A proline in a surface loop marks the site on this target, a cell wall hydrolase from Sphingomonas. The starting design, an 82-residue minibinder, gathers two tyrosines and a valine around its ring. All structures here are computed, and the effects on binding are predictions that no experiment has tested.

Target sequence: MADQPVSLAAAVATQAMPGTISDDLRCLATAIYHEAKGEPLIGQLGVAHVILNRTRSGRFPRTVCGVVTQPGQFSFVRAGHMTSPGEGNKAYRTALSVAQLAMADKAESPVAAALYFHATHVSPNWGRQRVATIGRHIFYR

Starting binder: MRRRLELDEFSEEDRRYLEVVARYLARQALREFPRASREEIENYVRDYKESSTKGILSKLTPEAFDEFVDRVFELYEELRRQ

Here is the predicted structure of the unmutated complex.
């Protein structure tokens, strides 16, 4: 709670790579990598928080891997299988750092309790409340 | 993401995966709704589709989506009778 890197970029840059990547950290980082690599860090954090919010909502699986591997939800997951990039991949290391901060509750959600997101060029016409637009994503409750 | 497909336009691999998704949804729906109408199953499936705009269900035309819901409901009814 009193942990306060000056900026999200600074916080990400100072994250130590874990010696062992837990399953949930791997699932979260892999989801960030596939859904938001190339987006600003705050947008990657937004995706991380959507997944974490889902685990707490009572309307989705209760674990990060459960949410990420839901059949038919994410295009990078097939029949419960997903492939994580290697730790030498810079975008994946960034996603790991963002995921670590989010899971440790060390970076405030930029999307509040949002449960949904889509690319800005998609128009799903949801009747849900918009919470934020970050990079090329729109987030909803 | 404007391309939506009728069921026969998906690859054989994707049609098999749609069946996996349908079976998953039928099992989950039975846990949440011990008795549900087709309309209630459709609403459930639509909510699930809207959880992601990049998943395979987002690629279905409205007609294909309706056919997919029919399949989920059929599987749900089979499971409920067991």
């Amino acid at each position: 709670m009193a942990d306060q890197p000056v900026s999200l970029a600074a916080a990400v840059a100072t994250q130590a790579m874990p010696g062992t990547i837990s399953d949930d950290l791997r699932c979260l980082a892999t989801a960030i990598y596939h859904e938001a690599k190339g987006e600003p860090l705050i947008g990657q954090l937004g995706v991380a928080h959507v997944i974490l919010n889902r685990t707490r909502s009572g309307r989705f699986p209760r674990t990060v891997c459960g949410v990420v591997t839901q059949p038919g939800q994410f295009s990078f997951v097939r029949a419960g299988h997903m492939t994580s990039p290697g730790e030498g991949n810079k975008a994946y290391r960034t996603a790991l750092s963002v995921a670590q901060l989010a899971m440790a509750d060390k970076a405030e959600s930029p999307v509040a309790a949002a449960l949904y997101f889509h690319a800005t060029h998609v128009s799903p016409n949801w009747g849900r409340q918009r919470v934020a637009t970050i990079g090329r994503h729109i987030f909803y409750r | 993401m404007r391309r939506r497909l009728e069921l026969d336009e998906f690859s054989e691999e994707d049609r098999r995966y749609l069946e996996v998704v349908a079976r998953y949804l039928a099992r989950q729906a039975l846990r949440e709704f011990p008795r549900a109408s087709r309309e209630e199953i459709e609403n459930y499936v639509r909510d699930y589709k809207e959880s992601s705009t990049k998943g395979i269900l987002s690629k279905l035309t409205p007609e294909a989506f309706d056919e997919f819901v029919d399949r989920v409901f059929e599987l749900y009814e089979e499971l409920r009778r067991q």

That proline is the target's Pro71, met by binder Val21, Tyr24 and Tyr48. The end of the binder's second helix and the following loop reach target Arg54, Gln73 and Trp126. Each candidate mutates the parent sequence, the best binder so far.

## Position 51

What happens when Ser51Ala removes a hydroxyl from the end of the second helix? The candidate outperforms the starting design in silico and becomes the parent sequence. Alanine keeps the backbone hydrogen bond to target Arg54 and adds packing against target Phe60 and Tyr116, whose rings probably suit a methyl group better than a polar one.

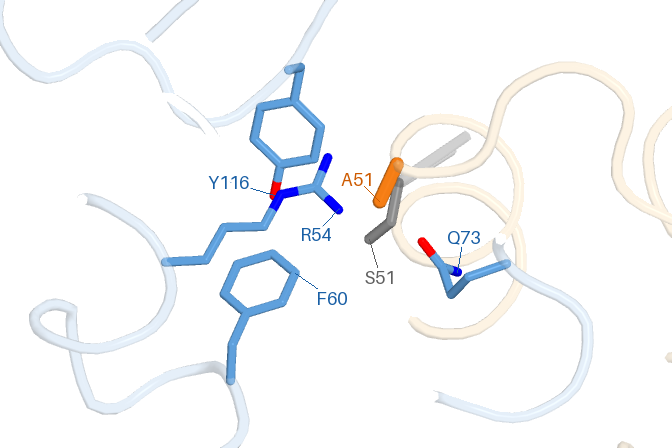
Ser51Ala, with the old side chain gray and the new one orange, among target Arg54, Phe60 and Tyr116 in blue. In every panel, a dashed line is a polar contact in that particular model; the text counts only contacts that most of the models share.

## Positions 2, 54 and 58

How do the loop mutations Arg2Ile + Lys54Ser + Ser58Leu fare? Together they outperform the parent sequence in silico, and all are kept. Ile2 gains a hydrophobic contact with target Val122. Lys54 only grazes the target in the parent sequence, whereas Ser54 hydrogen-bonds to target Glu35 and Ser75. Binder Gly55 adds a backbone bond to target Gln73, while Leu58 finds no steady partner. The credit cannot be divided.

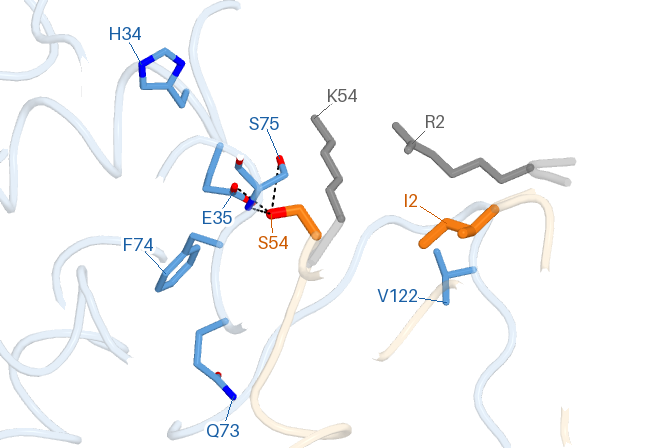
Lys54Ser and Arg2Ile with target Glu35, Ser75 and Val122.

## Positions 1, 4 and 53

What comes of Met1Gly + Arg4Leu + Thr53Pro? This candidate outperforms the parent sequence in silico and replaces it. Pro53 gives up threonine's hydrogen bond to target Glu35 but rests against target Phe74 as well as Phe117. Its ring may suit these aromatics and stiffen the loop. The other two mutations leave their contacts unchanged but could still contribute.

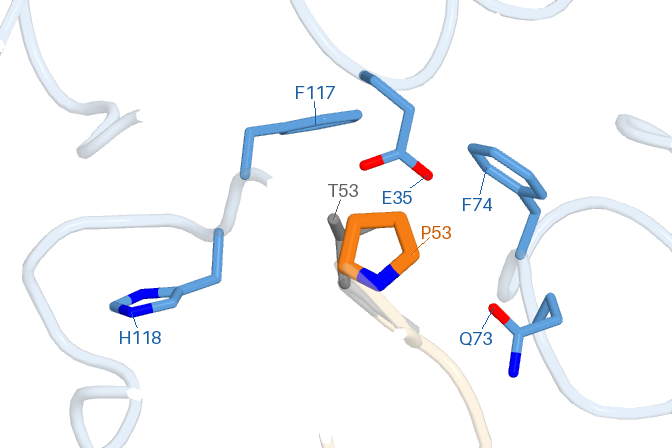
Thr53Pro with target Glu35, Phe74 and Phe117.

## Positions 14, 21 and 47

Does Asp14Ser + Val21Lys + Asp47Leu help or hurt? It underperforms severely in silico and is dropped. No reliable pose emerges, so explanations are tentative: Ser14 cannot keep aspartate's salt bridge to target Arg78, and Lys21 puts a charge where valine meets target Pro71.

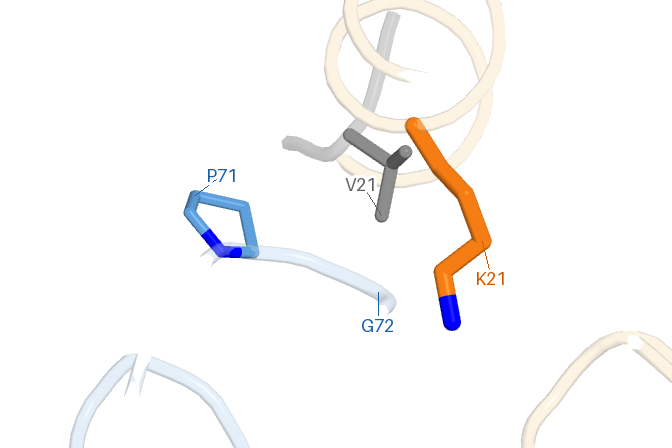
Val21Lys with target Pro71 and Gly72.

## Position 47

What does the longer acid of Asp47Glu do? Performance in silico is about level, so Asp47 stays. Aspartate only brushes target Arg128, and glutamate merely skims target Arg59 and Arg128.

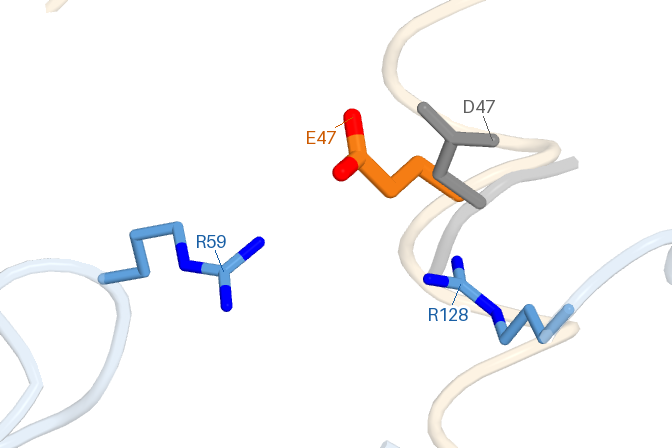
Asp47Glu with target Arg59 and Arg128.

## Positions 14, 17 and 51

How does Asp14Glu + Tyr17Met + Ala51Phe compare? It underperforms by a wide margin in silico and is set aside. Glu14 loses the salt bridge to target Arg78, and Met17 loses tyrosine's packing there and its hydrogen bond to target Gly72. Phe51 touches more of the target than alanine does, yet the combination still suffers.

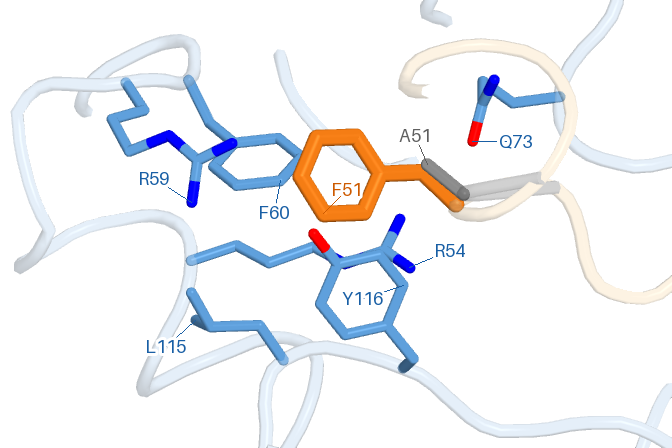
Ala51Phe with target Arg59, Phe60 and Tyr116.

## Positions 51, 53 and 56

What follows from Ala51Val + Pro53Met + Ile56Ser? The candidate greatly underperforms in silico and is discarded. It cannot be placed on the target with confidence. Larger side chains may disturb the fit of Ala51 against target Tyr116 and of Pro53 against target Phe74 and Phe117, though no mutation is isolated.

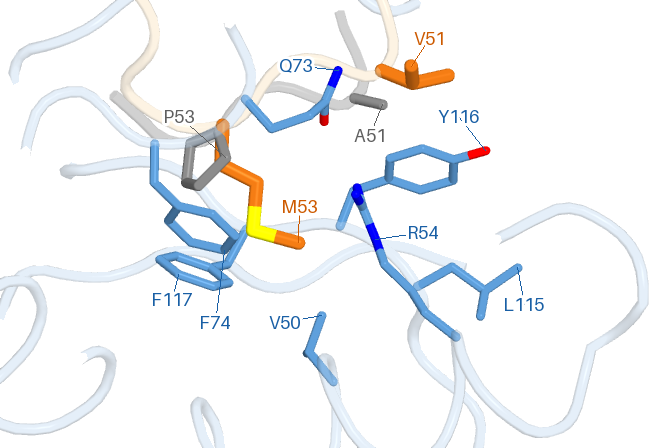
Pro53Met and Ala51Val with target Phe74, Tyr116 and Phe117.

## Position 50

Does removing a charge with Glu50Asn matter? The two sequences roughly tie in silico, and Glu50 remains. A backbone hydrogen bond to target Asn125 gives way to packing against target Trp126, while binder Ser54 loses a bond to target Ser75.

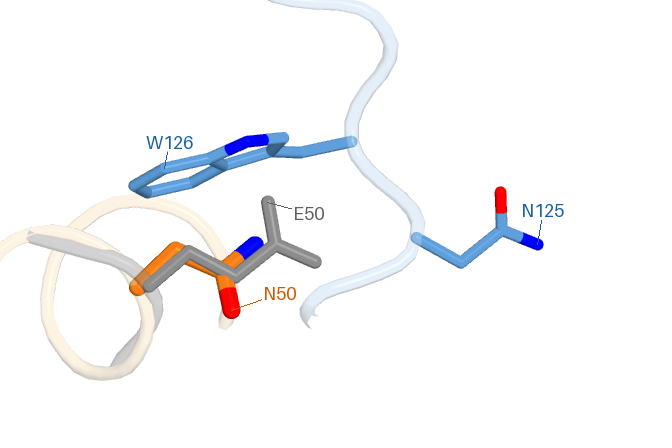
Glu50Asn with target Asn125 and Trp126.

## Position 51 again

What does an aromatic ring bring in Ala51Tyr? In silico it underperforms heavily, so alanine stays. Tyrosine keeps alanine's contacts and also reaches target Trp126 and Arg128, but binder Ser52 loses its backbone hydrogen bond to target Gln73. The bulk may displace the adjoining loop, costing more than the new contacts return.

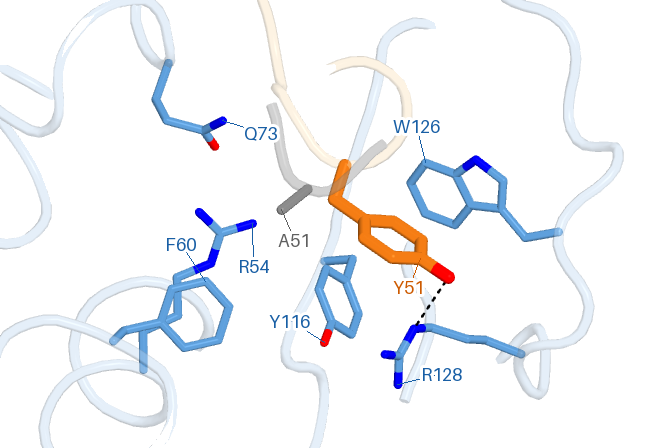
Ala51Tyr with target Gln73, Tyr116, Trp126 and Arg128.

## Positions 17, 21 and 50

Where does Tyr17Gln + Val21Ser + Glu50His land? It falls far below the parent sequence in silico and is not kept. Gln17 loses tyrosine's hold on target Gly72 and Arg78, and Ser21 scarcely reaches target Pro71. Thinner packing along this loop may outweigh new contacts, including His50 against target Trp126.

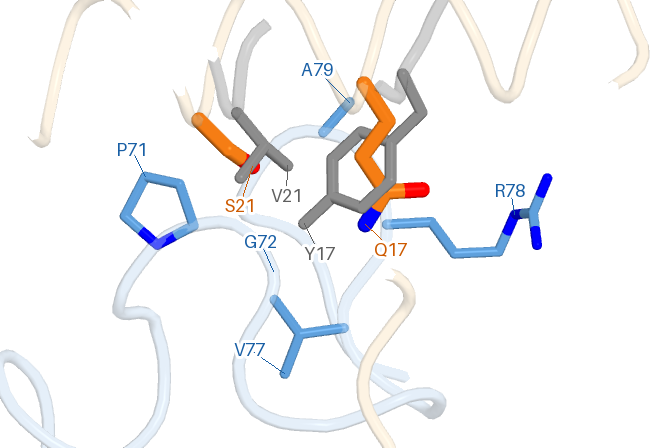
Tyr17Gln and Val21Ser with target Pro71, Gly72 and Arg78.

## Positions 24, 51 and 54

What about Tyr24Lys + Ala51Met + Ser54Met? The parent sequence far outperforms it in silico and stands. With no trustworthy pose, the cause is uncertain: the mutations remove a ring from target Pro71, enlarge position 51, and eliminate the hydroxyl that bonds to target Glu35.

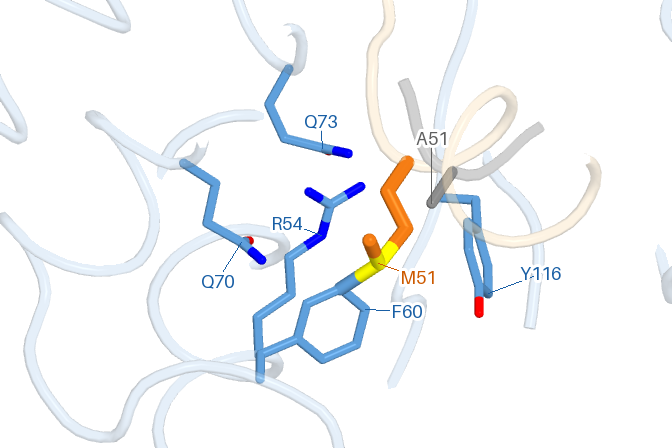
Ala51Met with target Arg54, Phe60 and Tyr116.

## Positions 13, 17 and 59

How does Glu13Asp + Tyr17Glu + Lys59His perform? It outperforms the parent sequence in silico, and all three mutations carry forward. Glu17 still lies against target Arg78, perhaps helped by opposite charge, and hydrogen-bonds to the target backbone at Ala79 instead of Gly72. However, Asp13 loses a salt bridge to that arginine, His59 has no steady contact, and binder Ser52 and Ser54 each lose a hydrogen bond. The contacts do not fully explain the gain.

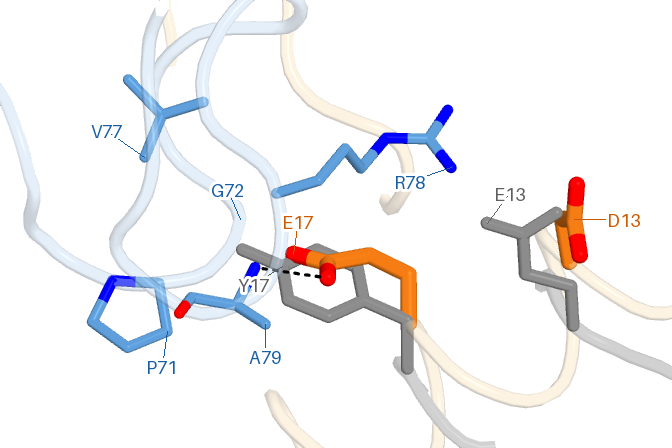
Tyr17Glu and Glu13Asp with target Gly72, Arg78 and Ala79.

## Position 2

Does trimming one carbon with Ile2Val register? The result is essentially unchanged in silico, and Ile2 is retained. Both branched side chains sit against target His121 and Val122.

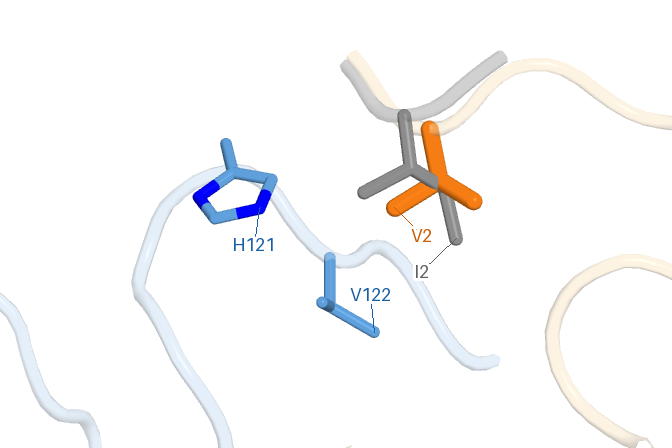
Ile2Val with target His121 and Val122.

## Positions 14, 24 and 48

What is the effect of Asp14Gln + Tyr24Phe + Tyr48Asn? The candidate underperforms drastically in silico and is dropped. Its pose is unresolved. Gln14 lacks the charge that pairs with target Arg78, and Asn48 lacks the ring that covers target Pro71 and Gln73. Phe24 seems the mildest change but is not tested alone.

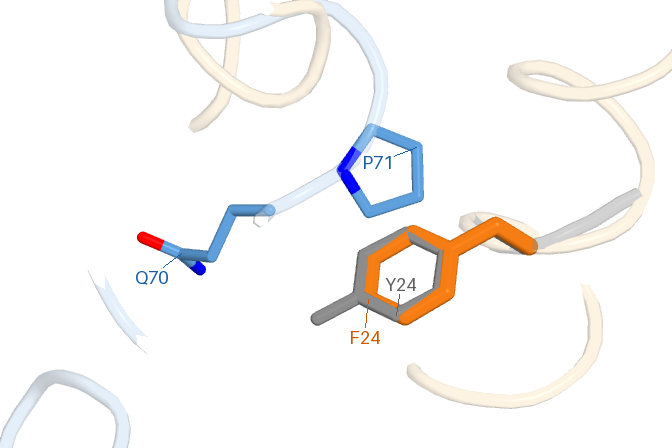
Tyr24Phe, laid onto the earlier design's pose, with target Gln70 and Pro71.

## Position 53

How does a larger hydrophobic residue fare in Pro53Leu? It underperforms in silico, so proline stays. Leucine still meets target Phe74 and Phe117, adding packing with target Arg54 and Tyr116 and a backbone bond to target Gln73. These contacts do not explain the decline; proline's restraint of the loop may matter more.

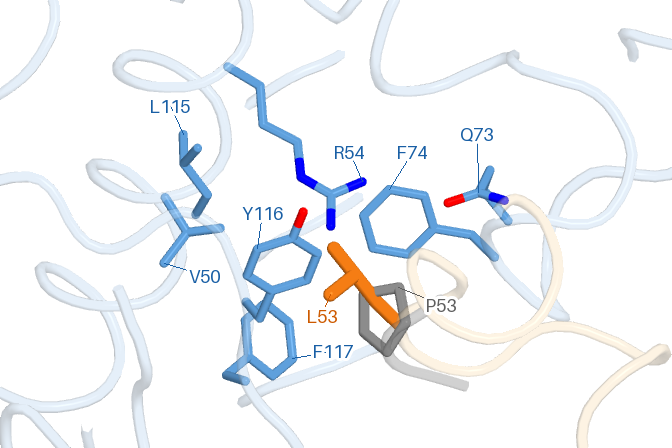
Pro53Leu with target Arg54, Phe74, Tyr116 and Phe117.

## Position 50 again

What changes with Glu50Thr? It runs about even with the parent sequence in silico and is not adopted. Threonine keeps the contact with target Trp126 and adds a hydrogen bond to target Arg128, without evident benefit.

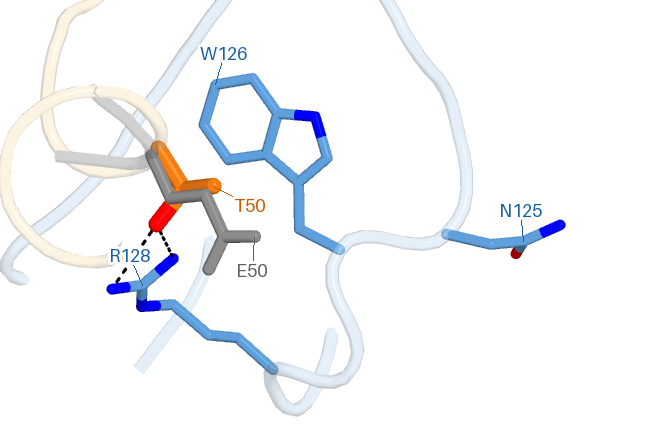
Glu50Thr with target Trp126 and Arg128.

## Positions 17, 53 and 55

How does Glu17Asp + Pro53His + Gly55Thr turn out? It underperforms sharply in silico and is left behind. No dependable pose is found. Asp17 may fall short of target Ala79, His53 removes proline's constraint, and Thr55 may distort the backbone that bonds to target Gln73.

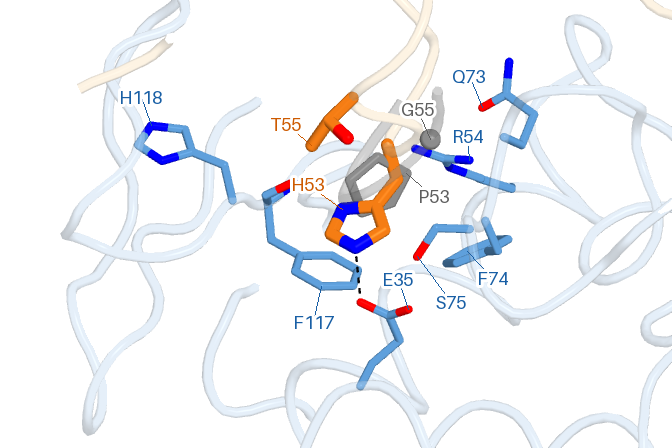
Pro53His and Gly55Thr with target Gln73, Phe74 and Phe117.

## Positions 20, 50 and 58

What results from Val20His + Glu50Asp + Leu58Ala? In silico it underperforms by a long way, leaving the parent sequence in place. Asp50 gains a salt bridge to target Arg128 and a hydrogen bond to target Trp126, while positions 20 and 58 have little target contact before or after. The interface offers no clear explanation; losing two hydrophobic side chains might unsettle the binder's own fold.

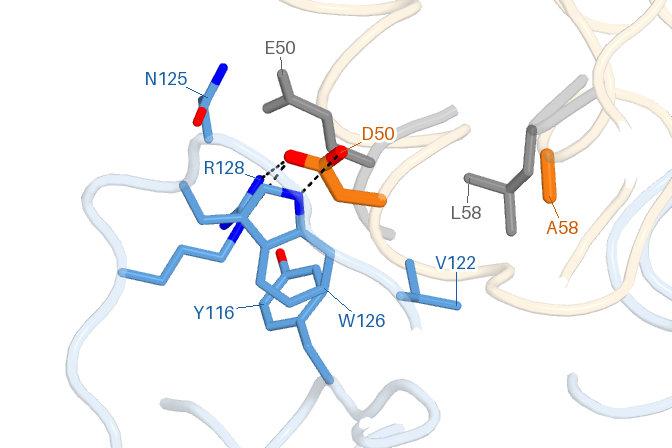
Glu50Asp and Leu58Ala with target Val122, Trp126 and Arg128.

## What the predictions favor

The best design is the candidate that adds Glu13Asp + Tyr17Glu + Lys59His to the mutations of the first three candidates. It far outperforms the start in silico, and its interface is predicted with confidence.

Final binder: GIRLLELDEFSEDDRRELEVVARYLARQALREFPRASREEIENYVRDYKEASPSGILLHLTPEAFDEFVDRVFELYEELRRQ

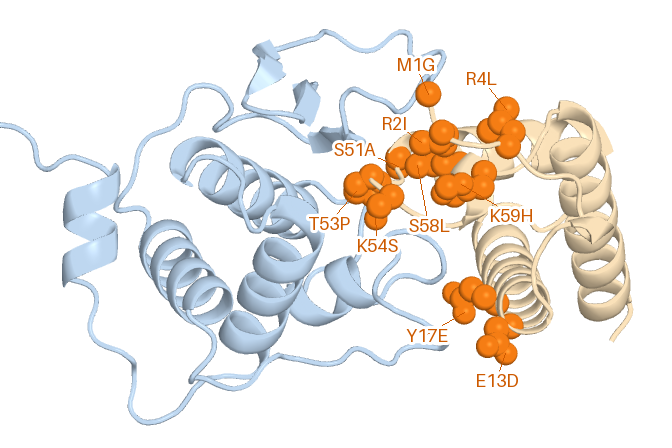
The final complex, with the target pale blue, the binder pale orange and side chains that differ from the start as orange spheres.

The predictions favor a binder that follows the target loop from Pro71 to Ala79. Binder Val21, Tyr24 and Tyr48 surround the proline with hydrophobic and aromatic surface, while the acidic Asp14 and Glu17 meet target Arg78. Candidates altering position 14, 21, 24 or 48 all do much worse, though always with other mutations present.

In the binder's loop, they favor compact residues: Ser52, Ser54 and Gly55 hydrogen-bond to the target backbone from Gly72 to Ser75, Ser54 also reaches target Glu35, and Pro53 fits against target Phe74 and Phe117. Just before that loop, small, nonpolar Ala51 suits target Phe60 and Tyr116.

Elsewhere there is more freedom. Binder position 2 accepts isoleucine or valine, position 47 either acid, and position 50 glutamate, asparagine or threonine. The clearest changes to avoid are a large ring at 51 and leucine in place of proline at 53: each adds contacts, yet each is predicted to make a poorer binder.